Client: The target is a PLD phosphodiesterase domain-containing protein from Nitrososphaerota.

Target sequence: MDDFSLGNVQSIGASGKVWMGHGAIDIADLLFDELDKATKSIQISSYSTGNISNEMTRFFKVLKDKLADPPMKINIILNDDGKKTVTPFARKQIDKLQSYKPEQFFPQYFKSTKIRNTYKILHAKIIVIDKTTALVGSANISKGALDSNYEIMLKIVGDTPKILSKMLTTLSEEIKLGRA

Starting minibinder: SVYMGVYQEGSLILVGVYDEDDGETDVFQAKLKNGEYDNAEEVDAETKVDEIDGKKVAIVTYKDEEYILYLKEV

The predicted pose of the binder on its target:
């Protein structure tokens, strides 16, 4: 078995009643268990963030708890369509985290705009933890995705998390420079 | 710990989020869409956390009316 390839999928998270029972674990359990393990960095990309719910409130609470550790850095890039992909609740929580630890929490917004009949969005749902673990799949950070929609989330280790970390860092820099 | 509570009567939905670490309760007025809260906007409300029959509550005063939100840990 080649352990030095791009990596391996260690587990599969799912939501959606019919998909449970095929060796997948609950997608919310996977997400929160892996976030809880983070010690150095969390990098997040999501198309949307959900409205107020137990799941969303828990998500932001976990990020707040992680920020209590001075070495922790959290970067989050969200698609912002100017209307609904970033909800007022999510915006409030992000602003609170930024005020709480401005040297550790770095939110950015990818402005989805139409240029010359081409519409660009940030649609990737990626979470990279400590540059050693990646959670990648269909699930936005929302109650529906974590509770009831048919979603998957793959836990990937090896070289893939490092590549995804670099990809997210590159996007973050392009946004800062006004080129994304 | 963080707690969430909901008061719902007809079209009025108030959602409270109480963060025990900072003692703040944020209150949102929301609508229900497809089983999820939608268009939740923070409202200006006076809040106090208390206990009724051993259950944690947020007492919310909003537009001169008092509402009791039973809090559950998130």
């Amino acid at each position: 078995m080649d352990d030095f390839s791009l990596g391996n999928v260690q587990s599969i998270g799912a939501s959606g009643k019919v998909w449970m029972g095929h060796g997948a674990i609950d997608i919310a359990d996977l997400l929160f268990d892996e976030l809880d393990k983070a010690t150095k960095s969390i990098q997040i990309s999501s198309y949307s963030t959900g409205n107020i719910s137990n799941e969303m409130t828990r998500f932001f609470k976990v990020l707040k708890d992680k920020l209590a550790d001075p070495p922790m850095k959290i970067n989050i890039i969200l698609n912002d369509d100017g209307k609904k992909t970033v909800t007022p609740f999510a915006r409030k929580q992000i602003d609170k985290l930024q005020s709480y630890k401005p040297e550790q929490f770095f939110p950015q917004y990818f402005k989805s705009t139409k240029i010359r009949n081409t519409y660009k969005i940030l649609h990737a749902k990626i979470i990279v933890i400590d540059k050693t673990t990646a959670l990648v799949g269909s699930a936005n950070i929302s109650k529906g995705a974590l509770d009831s929609n048919y979603e998957i989330m793959l836990k990937i280790v090896g070289d893939t998390p490092k590549i995804l970390s670099k990809m997210l860092t590159t996007l973050s820099e392009e946004i800062k420079l006004g080129r994304a | 710990s963080v707690y969430m509570g909901v008061y719902q009567e007809g079209s009025l939905i108030l959602v409270g989020v109480y963060d025990e670490d900072d003692g703040e309760t944020d209150v949102f007025q929301a609508k229900l869409k497809n089983g999820e809260y939608d268009n939740a906007e923070e409202v200006d409300a006076e809040t106090k956390v208390d206990e009724i029959d051993g259950k944690k509550v947020a007492i919310v005063t909003y537009k001169d009316e008092e509402y009791i939100l039973y809090l559950k840990e998130v």

Consultant: All structures and binding outcomes here are computational estimates, and none has been measured.

Client: The binder's E36, on strand 5, rests against target K143 and hydrogen-bonds to the G144 backbone. Is E36→K a predicted upgrade or downgrade?

Consultant: Neither; a sideways move. The lysine only grazes G144, while binder V2 and V17 gain contact with target T57. Even charge reversal is tolerated, so the glutamate probably contributes little.

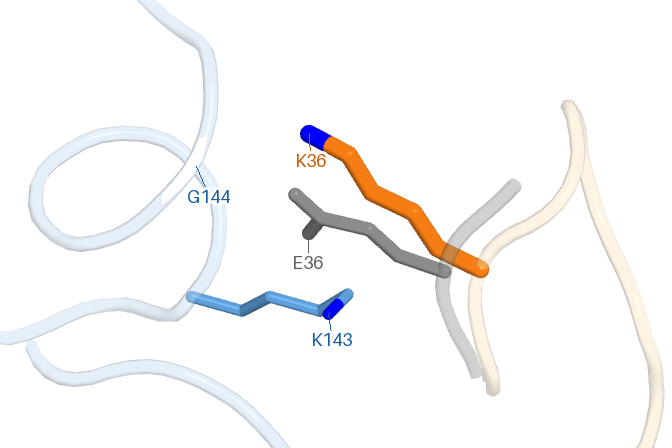
E36→K beside target K143 and G144, with the old side chain gray, the new one orange and target residues blue. Each close-up shows one of several predicted models, with close polar atoms joined by dashes; the text goes by what most predictions agree on, which may be fewer bonds.

Client: Binder loop residues D21 and E41 brush target K64 and lean on P88, respectively. Is the computed effect of D21→Y with E41→D positive, negative or null?

Consultant: Null. The tyrosine settles against target K64 and Y100, while the shorter aspartate hardly reaches P88. Gain and loss may cancel.

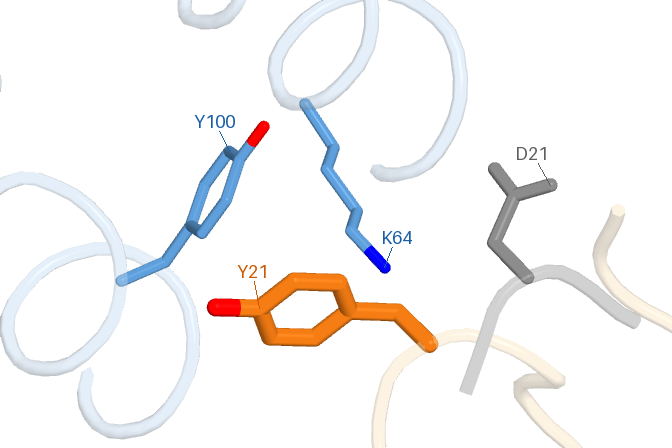
D21→Y with target K64 and Y100.

Client: The binder's E42, also in a loop, lies against target K92 and forms a salt bridge with it. Identify the predicted impact of E42→D.

Consultant: Binding strength decreases, and no reliable pose emerges. Aspartate keeps the charge but is one carbon shorter, so reach probably matters here.

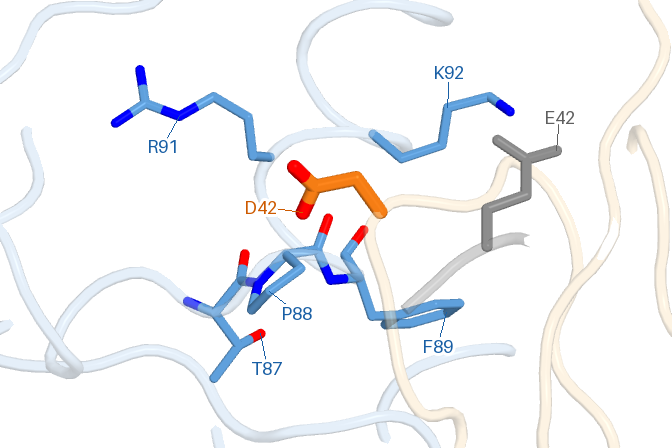
E42→D laid onto the parent's pose, near target T87, P88, F89, R91 and K92.

Client: Binder loop residue D22 only skims target K64 and K96. Would D22→E count as affinity-maturing?

Consultant: No, predicted affinity stays flat. The glutamate forms a salt bridge with K64, but an exposed ion pair may barely repay the cost of displacing water.

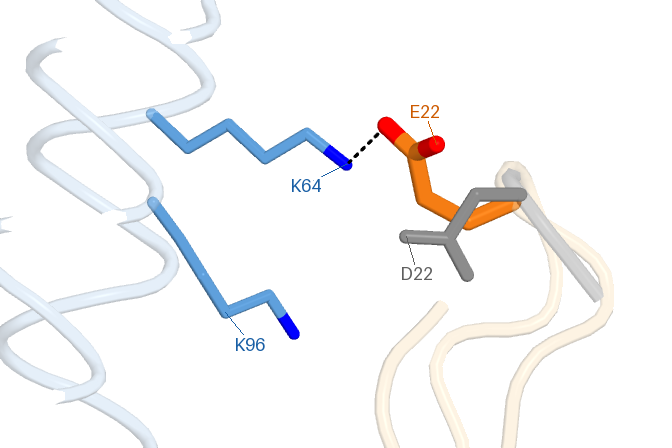
D22→E with target K64 and K96.

Client: The binder's M4, on strand 1, sits against target S53 and N54, and its loop residue N39 grazes N51. Is a mutant with M4→L and N39→L expected to keep, gain or lose binding?

Consultant: Likely to lose binding, with no dependable pose. Leucine's shape may fit one site poorly, but I cannot say which.

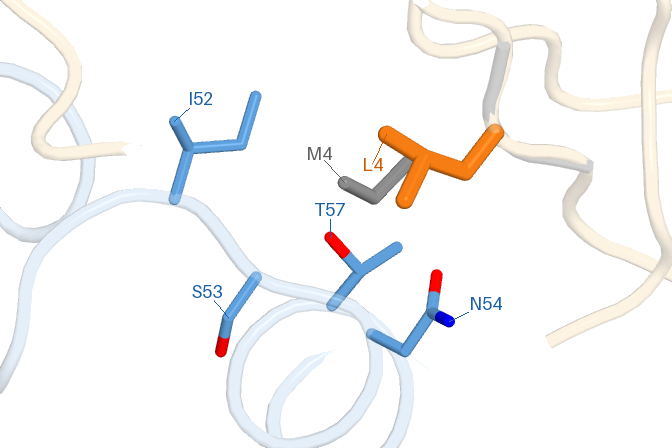
M4→L laid onto the parent's pose, near target I52, S53, N54 and T57.

Client: The binder's V2, on strand 1, touches target K61. Would you expect V2→I to loosen the hold?

Consultant: No, it tightens it in the prediction. Isoleucine reaches T57 as well as K61, and binder D19 and D21 gain salt bridges to K61. The extra carbon plausibly improves packing against that helix. This mutant becomes the parent sequence.

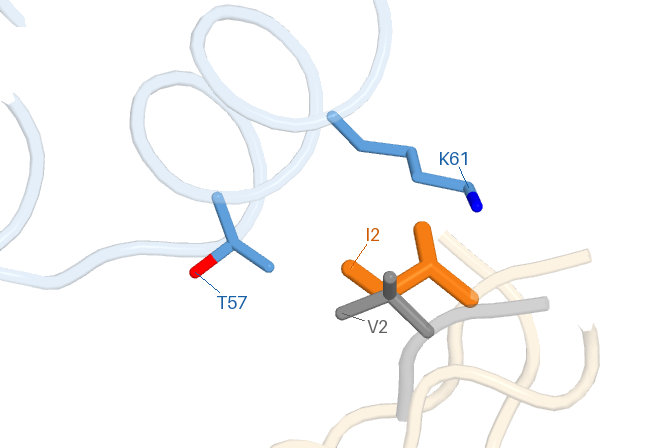
V2→I with target T57 and K61.

Client: The binder's last residue, V74, now rests on target N54. Is V74→L an upgrade or a downgrade?

Consultant: Neither, as modelled. Leucine adds target T57 and R58, while binder E36 slips off K143. Extra contact from a presumably mobile chain end seems worth little.

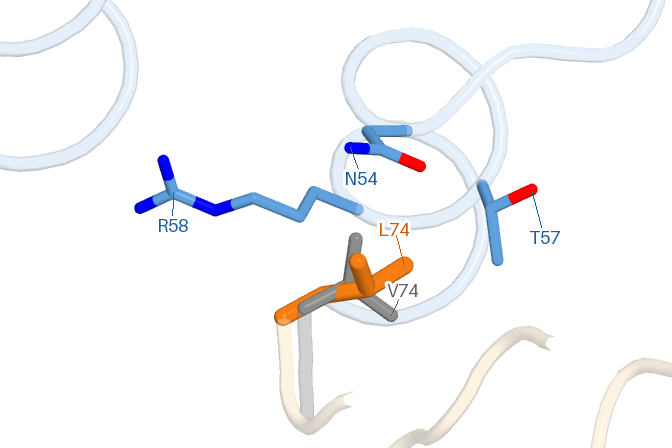
V74→L with target N54, T57 and R58.

Client: The binder's D26, on strand 3, forms a salt bridge with target K96, and its E36 touches K143. Is the effect of D26→S with E36→G positive, negative or null?

Consultant: Strongly negative in the prediction, leaving no credible pose. Serine may be too short to engage the target, and glycine may destabilize strand 5. Either could be responsible.

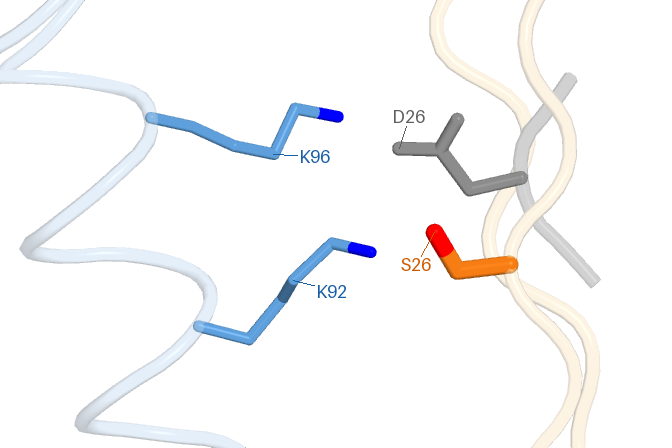
D26→S with target K92 and K96.

Client: Binder M4 contacts target S53 and N54, while D19, on strand 2, pairs with K61 and K64. What is the predicted impact of M4→D with D19→N?

Consultant: Binding strength decreases sharply, and the pose becomes uncertain. The pair puts charge at a packing site and removes it from beside the lysines. Both could plausibly hurt.

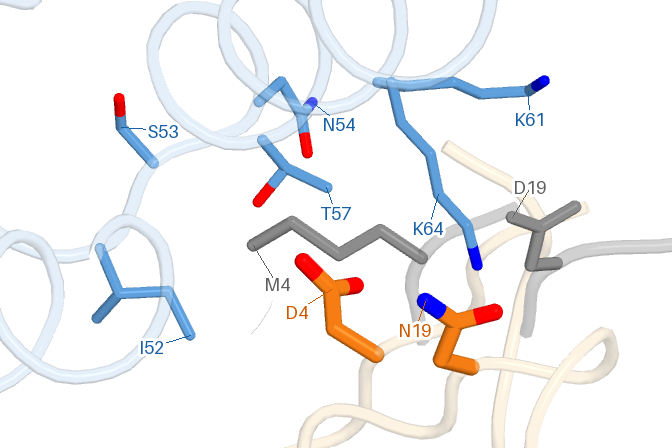
M4→D and D19→N with target I52, S53, N54, T57, K61 and K64.

Client: The binder's F28, on strand 3, lies against target I52 and F89, and its N39 brushes N51. Would F28→W with N39→V be affinity-maturing?

Consultant: Yes, it matures predicted affinity. Tryptophan keeps I52 and F89 and extends to P88 and K92, while valine meets I52. Fuller coverage of this hydrophobic patch is a likely reason, though the credit cannot be divided. Both mutations enter the parent sequence.

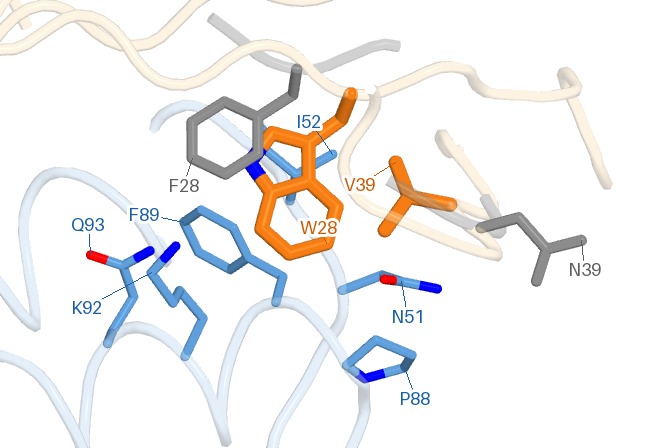
F28→W and N39→V with target N51, I52, P88, F89, K92 and Q93.

Client: Binder W28 now covers that patch, and D19 still pairs with target K61 and K64. Should D19→Y with W28→V keep, gain or lose binding?

Consultant: Likely to lose a great deal, with no trustworthy pose. Valine probably leaves the patch underfilled, and tyrosine cannot form salt bridges. Their separate costs are unknown.

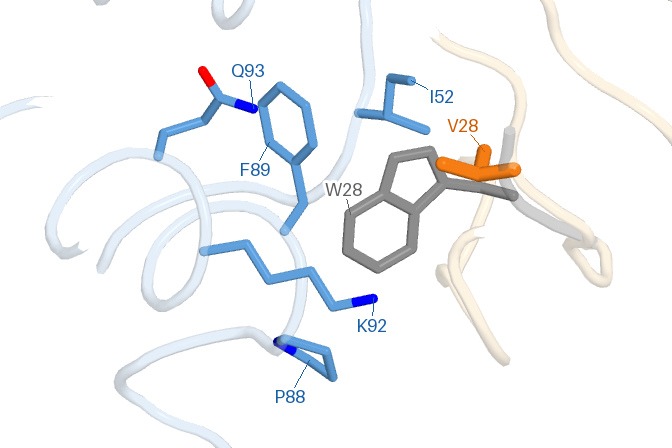
W28→V with target I52, P88, F89, K92 and Q93.

Client: The binder's terminal S1 grazes target K61, and its D21 pairs with K61 while lying near the like-charged D65. Would you expect S1→W with D21→E to loosen the hold?

Consultant: Yes, the modelled hold loosens greatly. Tryptophan lies on K61 and glutamate switches to K64. Binder D19 loses its bridge to K61 and D22 its bridge to K64, though D26 gains one to K92. Disturbed charge pairing may contribute, but hardly explains so large a drop.

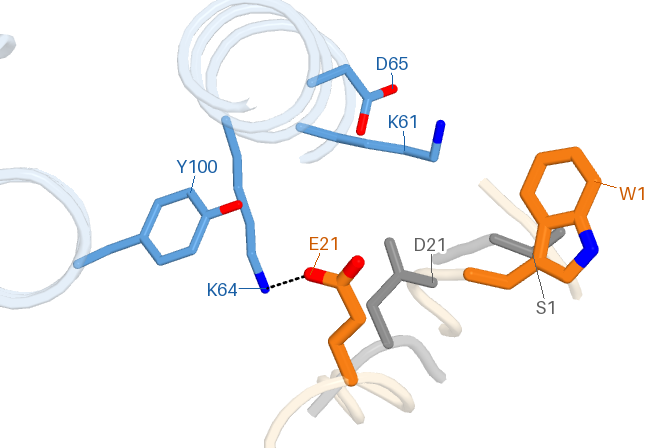
S1→W and D21→E with target K61, K64, D65 and Y100.

Client: Binder D26 has its salt bridge to target K96. Is D26→Q an upgrade or a downgrade?

Consultant: A predicted upgrade. Glutamine lies along target K92 and hydrogen-bonds to Q93, while binder D22 and E24 take over K96. The longer, neutral side chain seems to add contact without leaving that lysine unpaired. It joins the parent sequence.

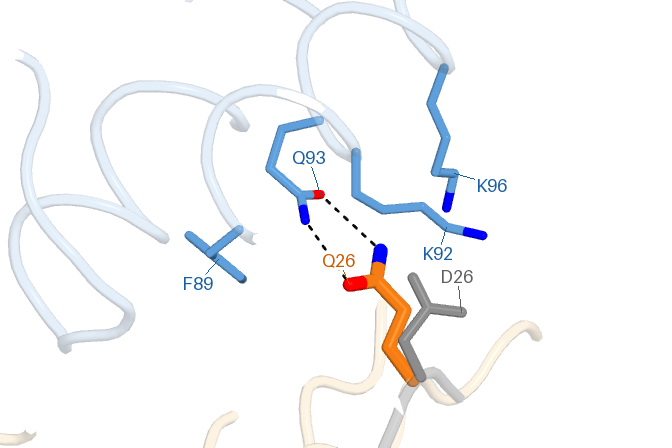
D26→Q with target F89, K92, Q93 and K96.

Client: Binder M4 now touches target S53, N54 and T57. Is the computed effect of M4→F positive, negative or null?

Consultant: Null. The ring keeps S53 and N54, binder V17 gains target T57 and F89, and D19 trades K61 for K96. Contacts apparently shift without net benefit, so the parent sequence keeps methionine.

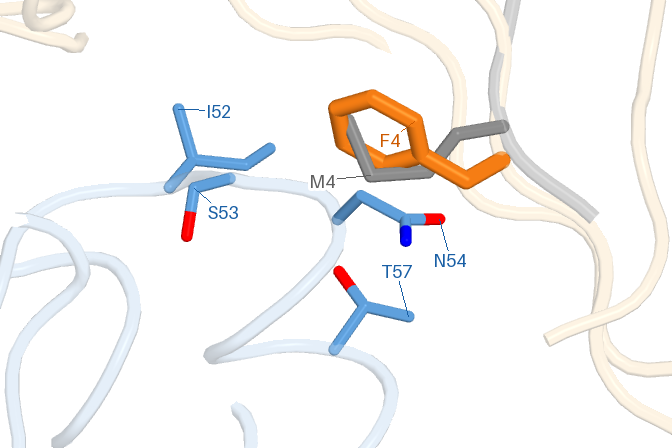
M4→F with target I52, S53, N54 and T57.

Client: Binder M4 has those same partners, while T61, on strand 7, makes no lasting target contact. Identify the predicted impact of M4→D with T61→K.

Consultant: Binding strength decreases sharply. Neither new residue holds a contact, and binder I2 slides from target T57 and K61 to S53 and N54. Both mutants carrying D4 fare badly, suggesting this site dislikes a small acid, though neither isolates it.

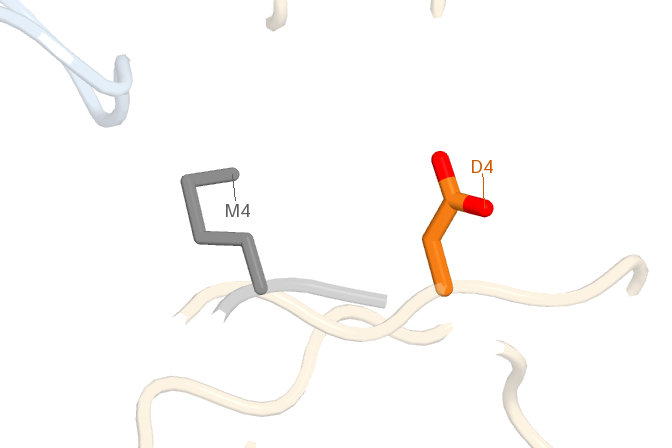
M4→D, with the parent binder laid onto the mutant's pose and no target residue near enough to draw.

Client: Binder Q26 engages target K92 and Q93, and W28 spans I52, P88, F89 and K92. Would Q26→D with W28→F be affinity-maturing?

Consultant: No, it badly erodes predicted affinity. Aspartate regains K96 as binder D22 loses it, and phenylalanine covers only I52 and F89. Neither rests on K92, which suggests that packing along this helix matters.

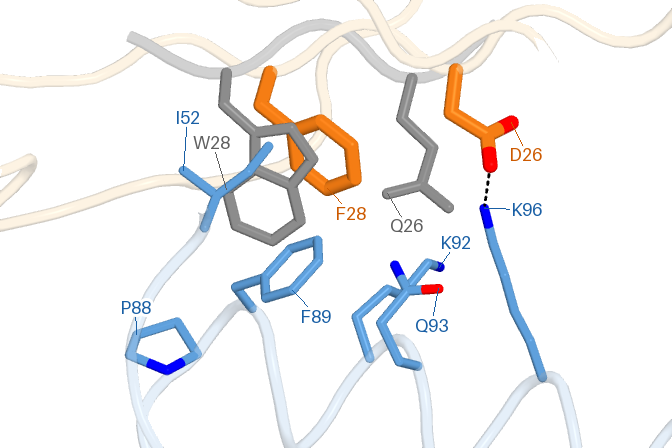
Q26→D and W28→F with target I52, P88, F89, K92, Q93 and K96.

Client: Binder M4 contacts target S53, N54 and T57, while V39 now only brushes N51. Is M4→F with V39→D expected to keep, gain or lose binding?

Consultant: Likely to gain binding. F4 rests on S53 and N54, and binder D19 and D21 gain bridges to target K96 and K64, respectively. Since M4→F alone is neutral, V39→D appears to make the difference, at least alongside F4. D39 still only grazes N51, so its own contacts do not explain why. Both mutations are kept.

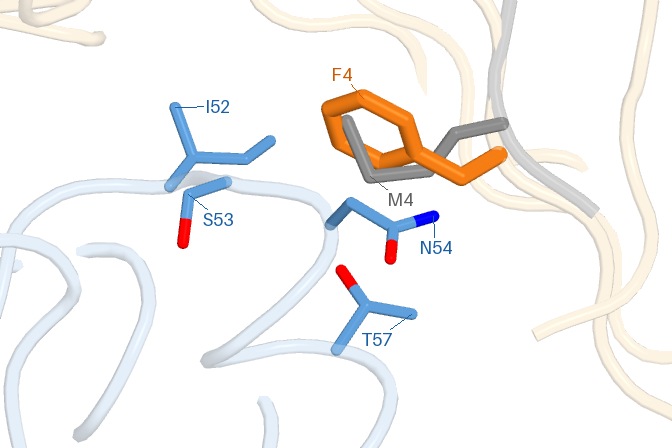
M4→F with target I52, S53, N54 and T57.

Client: Which design is best overall?

Consultant: That last mutant, which has a confidently modelled interface and is predicted to bind far better than the start. It carries V2→I, M4→F, D26→Q, F28→W and N39→D.

Final sequence: SIYFGVYQEGSLILVGVYDEDDGETQVWQAKLKNGEYDDAEEVDAETKVDEIDGKKVAIVTYKDEEYILYLKEV

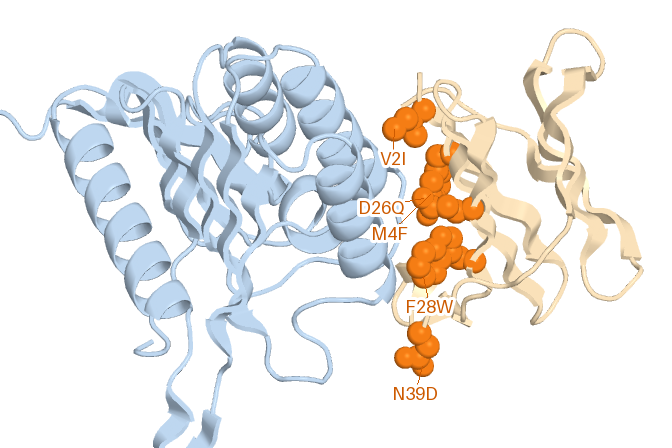
The final complex, with the target pale blue, the binder pale orange and side chains that differ from the start as orange spheres.

Client: What does this target want from a binder?

Consultant: The predictions favor hydrophobic packing bordered by acids. On the binder, they favor tryptophan at 28 over target I52, P88, F89 and K92, with V15 and V17 nearby. They prefer isoleucine at 2 against target K61, and methionine or phenylalanine at 4 against S53 and N54.

Binder position 26 does best with glutamine facing target K92 and Q93, and 42 with a glutamate long enough to reach K92. The binder's D19, D21, D22 and E24 pair with target K64, K92 and K96, and aspartate at 39 is favored alongside F4.

The clearest thing to avoid is shortening E42. Paired mutations also caution against shrinking W28, removing the charge at 19, or placing aspartate at 4, serine at 26, glycine at 36 or tryptophan at 1. Extra contact from positions 22 or 74 brings no predicted gain by itself.